# Designing a nanobody against a Uma2 family endonuclease

Target, a Uma2 family endonuclease from Cyanophyceae: MTPLPEHEVAKIFIADFIKILLEELSIDFWPLGSTTFKNKAMWQGIEPDDCFYIQNEAAVRQKDRLDLATDPPPDLALEVDVTSPTNREIYEGLKVPELWQFNRGKLTIYLLQDNGKYVESTQSAIFPNLPVVDVIPVYLERAKIEGRNQTMRAFRAWVSSETGFLA

Starting nanobody, numbered sequentially along the chain: QVQLQESGGGLVQAGGSLRLSCAASGITSDILFMAWYRQTPGKQRERIAIIFEDGAKLYVDSVKGRFTISRDDAKNTMYLQMNSLIPEDTAVYYCNLVGGVEDKSEKFWGRGTQVTVSS

Computed backbone of the complex, before any changes:
């Protein structure tokens, strides 16, 4: 199946915005893209559009293969154009702490609770002091008009100025 | 607290012009962007123009070339110059502001101003 260009642009550019956030906030991470993760207890697997390791980045960056029986899940997974509750249940079972879903211009964040279920949040637990739910969709629109590099530079400049407030 | 006050709406004949203003007060953090939305009865609110802190501007196709967003940073006021108005521009227009970290993901909205374009 050939993915639609609009889907690929959203997937890649949102992941780039996440990388800029992590870089400017000095949060070490390891991106693993569309790695397939299996939940053996559910006899299911899932392949996010992108994913990021933060808490265990050093441990996973040297591995050629991951097995969630012995390796931690990613801290953040990204899904674009997915609305299925079944996918959220798979991520819950894998214990992914934060899931981003982008659909029809709207970013929705799900945070895993102590009871093992997601709740929708207007704030990221990874980026709690930045309004990413509002900002990421608007910068994605900007990128489609002004081009990637100009937009990524503007986004990085904005994040950098906001980290000055956090210090 | 941030407060947004729109003004400049009203009744205008097709082909005419209006200038909307949105005065922002109570701002304690950097503004990331300000935007104009509009809503017609029975439809979802639509973002039609946005101005970023660095001056970059985006427009939806239906208003591009006819509407101009601008901002006076000294007055914390955003404007929407609306030229060549058509009846399809009839809507309630809302000012939107997304601010910096002290307000944490908060969106601020004005109460809206009615624009009615008669044929």
């Amino acid at each position: 199946m050939t993915p639609l260009p609009e889907h690929e642009v959203a997937k890649i550019f949102i992941a780039d915005f996440i990388k800029i956030l992590l870089e400017e906030l000095s949060i070490d991470f390891w991106p693993l893209g569309s790695t397939t993760f299996k939940n053996k207890a559910m006899w299911q697997g899932i392949e996010p559009d992108d994913c990021f390791y933060i808490q265990n980045e050093a441990a996973v960056r040297q591995k050629d293969r991951l097995d969630l029986a012995t390796d931690p899940p990613p801290d953040l997974a990204l899904e674009v154009d997915v609305t299925s509750p079944t996918n959220r249940e798979i991520y819950e079972g894998l214990k992914v702490p934060e899931l981003w879903q982008f659909n029809r211009g709207k970013l929705t964040i799900y945070l895993l609770q102590d009871n093992g279920k997601y709740v929708e949040s207007t704030q990221s637990a990874i980026f709690p002091n930045l309004p990413v739910v509002d900002v990421i969709p608007v910068y994605l629109e900007r990128a489609k008009i002004e081009g990637r590099n100009q937009t990524m530079r503007a986004f990085r400049a904005w994040v950098s100025s906001e980290t000055g407030f956090l210090a | 607290q941030v407060q947004l006050q729109e003004s400049g709406g009203g009744l205008v004949q097709a082909g005419g012009s209006l200038r909307l203003s949105c005065a922002a007060s109570g701002i304690t953090s950097d503004i990331l962007f300000m935007a104009w939305y509009r809503q017609t009865p029975g439809k979802q609110r639509e973002r039609i123009a946005i101005i970023f802190e660095d001056g970059a501007k985006l427009y939806v196709d239906s208003v591009k070339g006819r509407f101009t967003i601008s901002r006076d940073d000294a007055k914390n006021t955003m404007y929407l110059q609306m030229n060549s108005l058509i009846p399809e521009d009839t809507a309630v227009y809302y000012c939107n502001l997304v601010g910096g970290v002290e307000d944490k993901s908060e969106k601020f909205w004005g109460r809206g101003t009615q624009v009615t374009v008669s044929s």

All structures and outcomes here are predicted rather than measured, so real binding may differ.

## CDR2 and its neighbouring loops

What does F33E+V101P do to the starting design? The binder's F33, in CDR1, rests on target V138, while V101, in CDR3, lies against target N129 and L166.

Result: The variant ranks lower and cannot be placed reliably on the target. A charge beside nonpolar V138 or a proline constraining CDR3 could be responsible.

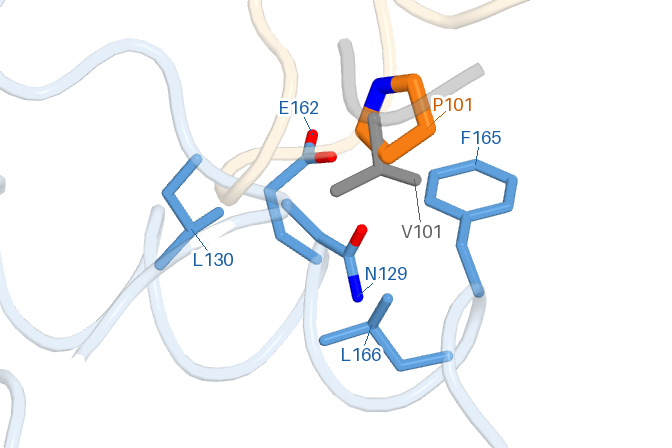
V101P laid onto the parent's pose near target N129, F165 and L166, with the old side chain gray, the new one orange and target residues blue. Dashes in these pictures mark polar contacts in a single prediction; some don't hold up in repeat predictions, and the text doesn't count them.

How does F52R+K104V fare? The ring of F52, in CDR2, sits against target V138, Y139 and R142, whereas K104, in CDR3, only grazes target Q123.

Result: This variant is predicted to bind more weakly, and its position is uncertain. Arginine may be repelled by target R142, though the two mutations cannot be judged separately.

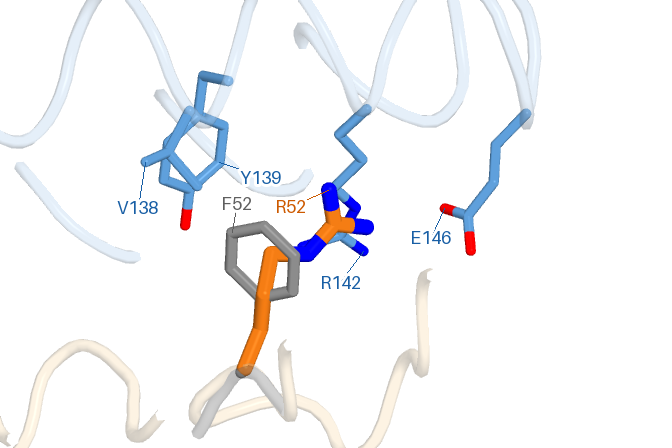
F52R laid onto the parent's pose beside target V138, Y139, R142 and E146.

What if the ring stays, as in F52Y+G100I? Tyrosine adds a hydroxyl near target V138, Y139 and R142, and isoleucine replaces a CDR3 glycine that brushes target E162.

Result: The pair underperforms in silico, with no dependable pose to inspect. Either the hydroxyl or the isoleucine may be hard to accommodate.

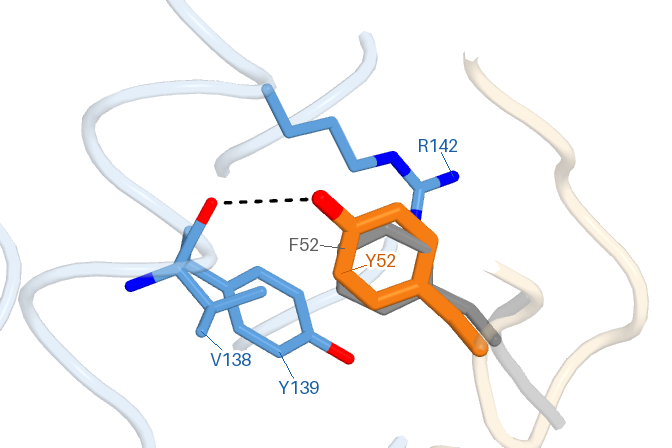
F52Y beside target V138, Y139 and R142.

What follows from D30V+A56N? In CDR1, D30 lies near the similarly negative target E162, and in CDR2, A56 lightly touches target R142 and E146.

Result: The modelled interface deteriorates, and no clear binding arrangement emerges. Any relief from charge repulsion seems to be outweighed, but the cause is unresolved.

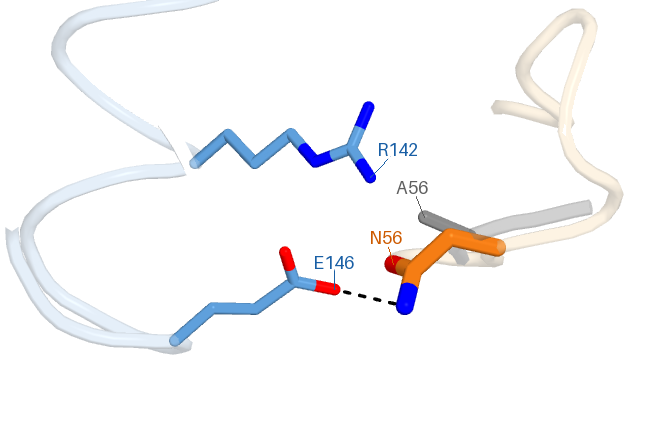
A56N near target R142 and E146.

How does CDR3 respond to E102R+S105R? The binder's E102 skims target F165, and its S105 rests on target P131.

Result: The ranking is essentially unchanged, so the parent stays. R102 lies against target F165 and L166, while R105 finds no lasting partner, so a gain and a loss may cancel.

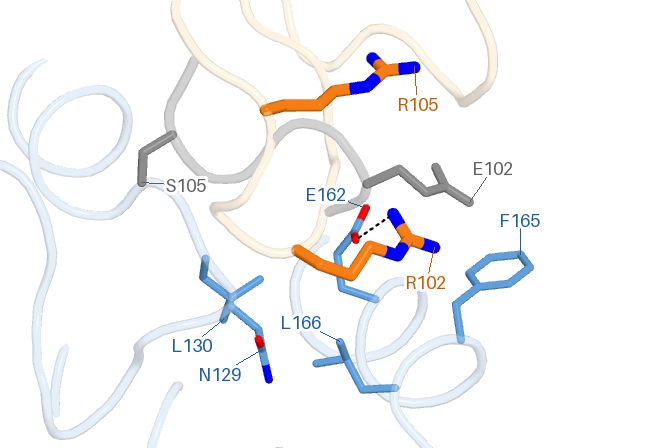
E102R+S105R near target N129, F165 and L166, with the parent laid onto the new pose.

What does F52W do alone? It enlarges the CDR2 ring that meets target V138, Y139 and R142.

Result: The variant is expected to be a weaker binder, and the starting design remains the parent. No trustworthy pose is available, but this single change suggests that the site suits phenylalanine's size and shape, and that aromatic character alone is not enough.

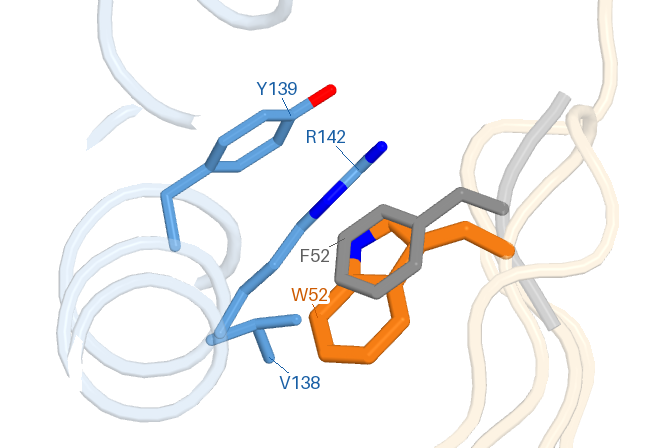
F52W beside target V138, Y139 and R142.

## CDR3 and the target loop around P131

What happens with V98L+V101F? Both enlarge CDR3 valines, V98 lying against target P131 and D134, and V101 against target N129 and L166.

Result: The variant ranks far higher and becomes the parent. L98 keeps the contact with P131, F101 has no persistent partner, and the binder's K104 now forms a salt bridge with target E162. The benefit may come from a rearranged CDR3, though neither mutation can be credited alone.

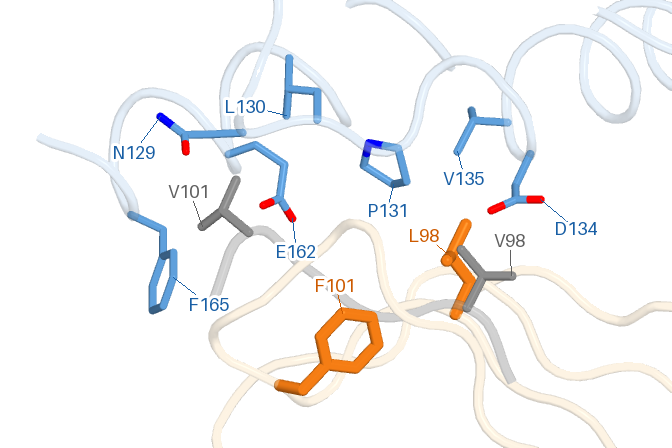
V98L+V101F near target N129, P131, D134 and E162.

Does I31N+D103G make a difference? Neither I31, in CDR1, nor D103, in CDR3, touches the target consistently.

Result: The modelled interface improves, and both mutations are carried forward. N31 still has no regular partner, while G103 brushes target Q123 and the stretch from P128 to P131. The binder shifts, so that its F33 gains target V135, Y139 and W158, L32 leaves V135 and W158, and L98 loosens from P131. Seating F33 on that hydrophobic patch may explain the gain.

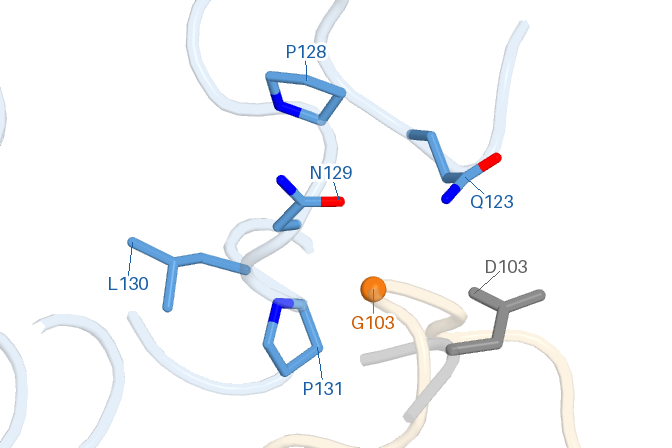
D103G near target Q123 and P128 to P131, with the parent laid onto the new pose.

How does L58Y+G103R compare with this parent? L58, in CDR2, nestles against target E141, R142 and I145, and G103 skirts the target's P131 loop.

Result: Binding is predicted to be much weaker, with no reliable placement, and the pair is dropped. Both replacements are bulkier, so crowding at either site is plausible.

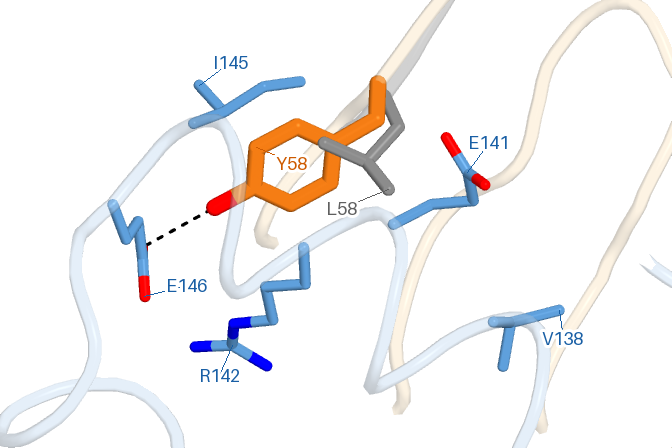
L58Y near target E141, R142 and I145.

What does G100D do? This CDR3 glycine makes only glancing contact with target P131, W158 and E162.

Result: The variant ranks lower and is set aside. D100 holds no steady contact, and the binder's F33 loses target V138. The new carboxylate is probably unwelcome beside the negative E162.

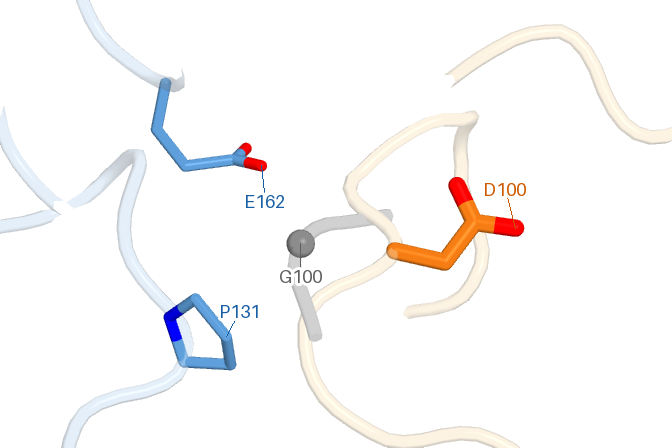
G100D near target P131 and E162.

## The helical face from D134 to R142

What comes of F52K+S105G? The binder's F52 still lies on target V138, Y139 and R142, and S105 on target P131.

Result: The pair underperforms badly in silico and yields no credible pose. Position 105 lost its contact in E102R+S105R without a net penalty, so suspicion falls more on lysine, which trades the ring for a positive charge near R142.

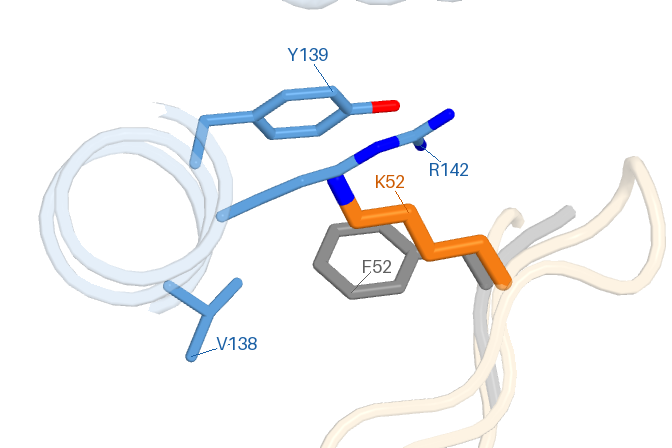
F52K laid onto the parent's pose beside target V138, Y139 and R142.

And what of F52Q+K107N? Neutral amides replace the same ring and the CDR3 lysine that forms a salt bridge with target D134.

Result: The modelled interface deteriorates sharply. Q52 touches target V138 and hydrogen-bonds to R142 but loses Y139, and N107 has no stable partner. The binder's F33 also leaves target V135, Y139 and W158. The hydrogen bond apparently cannot repay the combined loss of aromatic packing and the salt bridge.

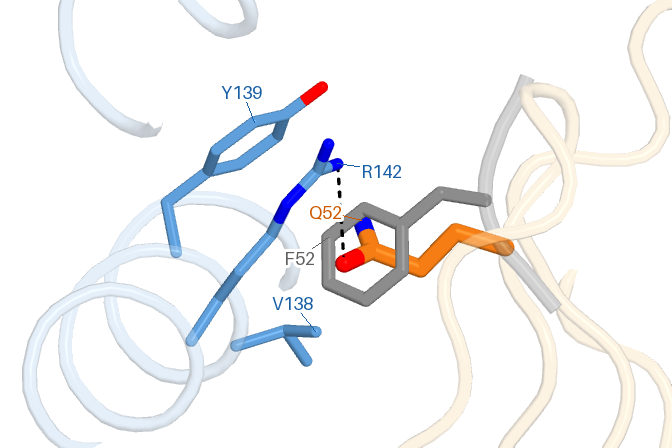
F52Q beside target V138, Y139 and R142.

What is the effect of L98R? It puts a positive charge where the CDR3 leucine now only skims target P131, D134 and V135.

Result: This variant is expected to be a much weaker binder, so the parent is again unchanged. R98 contacts P131 and forms a salt bridge with D134, but the binder shifts. Its F33 loses target Y139 and W158, and its E53 also loses W158, which probably costs more than the charge pair gains.

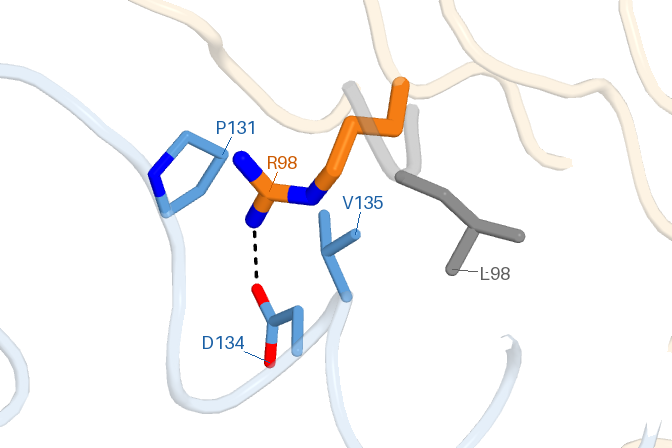
L98R near target P131, D134 and V135.

## Around target W158 and E162

How does G100V fare? A small, branched, nonpolar side chain replaces the glycine that grazes target P131, W158 and E162.

Result: The variant is predicted to bind more tightly and becomes the parent. V100 settles against E162, and in a shifted pose the binder's N31 hydrogen-bonds to target S161 and E162. Valine probably adds packing without aspartate's repulsion. F33 loses target V138 just as with G100D, so that loss does not explain their difference. The similar G100I came paired with F52Y, leaving its own effect unknown.

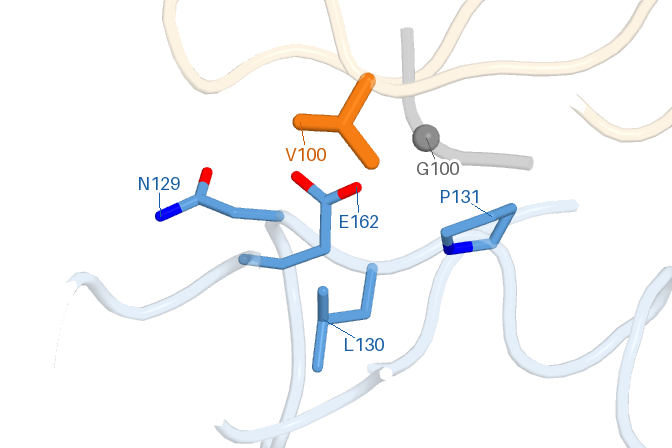
G100V near target N129, L130, P131 and E162.

What does L32K+E53P+G99F bring? E53, in CDR2, rests on target W158, while L32, in CDR1, and G99, in CDR3, have no consistent target contact.

Result: The variant outperforms its parent in silico, and all three mutations are kept. P53 stays on W158, and neither K32 nor F99 engages the target steadily. Proline may suit the tryptophan ring better than glutamate does, but the contacts do not explain the gain.

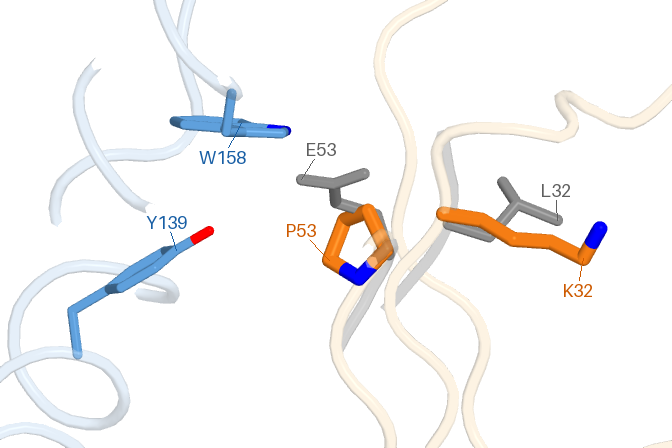
E53P and L32K, shown with target Y139 and W158.

What happens with N31Y+V100A? The binder's N31 hydrogen-bonds to target S161 and E162, and V100 now lies against target P131 and E162.

Result: The pair ranks lower and is not kept. Y31 touches S161 without either hydrogen bond, and A100 only brushes target N129 and E162. Both mutations may loosen the hold around E162.

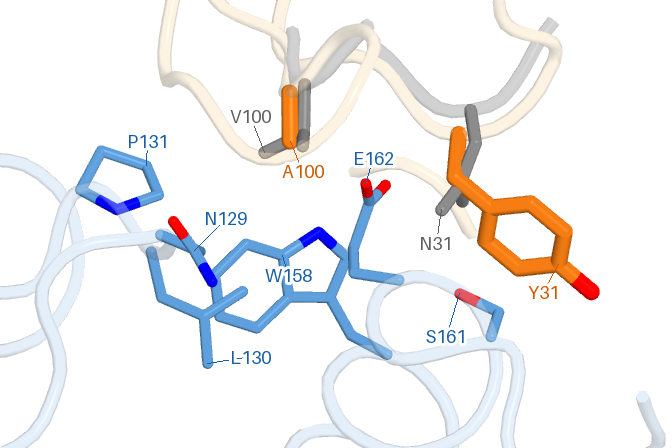
N31Y+V100A near target P131, W158, S161 and E162.

## The whole interface

The best design carries I31N+L32K+E53P+V98L+G99F+G100V+V101F+D103G. It ranks far higher than the start, and its interface is predicted with confidence.

Its sequence: QVQLQESGGGLVQAGGSLRLSCAASGITSDNKFMAWYRQTPGKQRERIAIIFPDGAKLYVDSVKGRFTISRDDAKNTMYLQMNSLIPEDTAVYYCNLLFVFEGKSEKFWGRGTQVTVSS

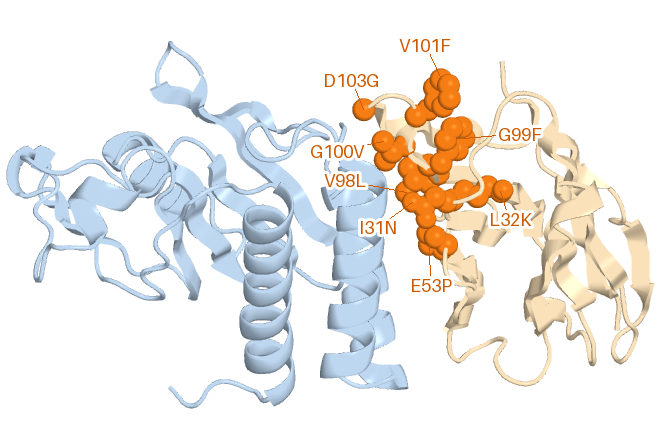
The final complex, with the target pale blue, the binder pale orange and the side chains that differ from the start as orange spheres.

The predictions favor a hydrophobic core on the target's helices. Binder F52 covers target V138, Y139 and R142, and F33 covers V135, Y139 and W158. Nonpolar neighbours extend it, with I50 on target V138, P53 on W158 and L58 on E141, R142 and I145. In CDR3, the favored design has leucine at 98 and valine at 100, both against target P131.

Around this core, the predictions favor complementary polar partners. Binder D54 pairs with target R142, K107 with D134, and framework R47 with E141, while asparagine at 31 hydrogen-bonds to target S161 and E162.

They argue against replacing F52, since every variant that does so ranks lower, although only tryptophan is tested alone. They also disfavor aspartate at 100 and arginine at 98, where a new salt bridge comes with lost packing on target Y139 and W158. Loop positions with little direct contact still deserve attention, because changing them may alter how the core sits.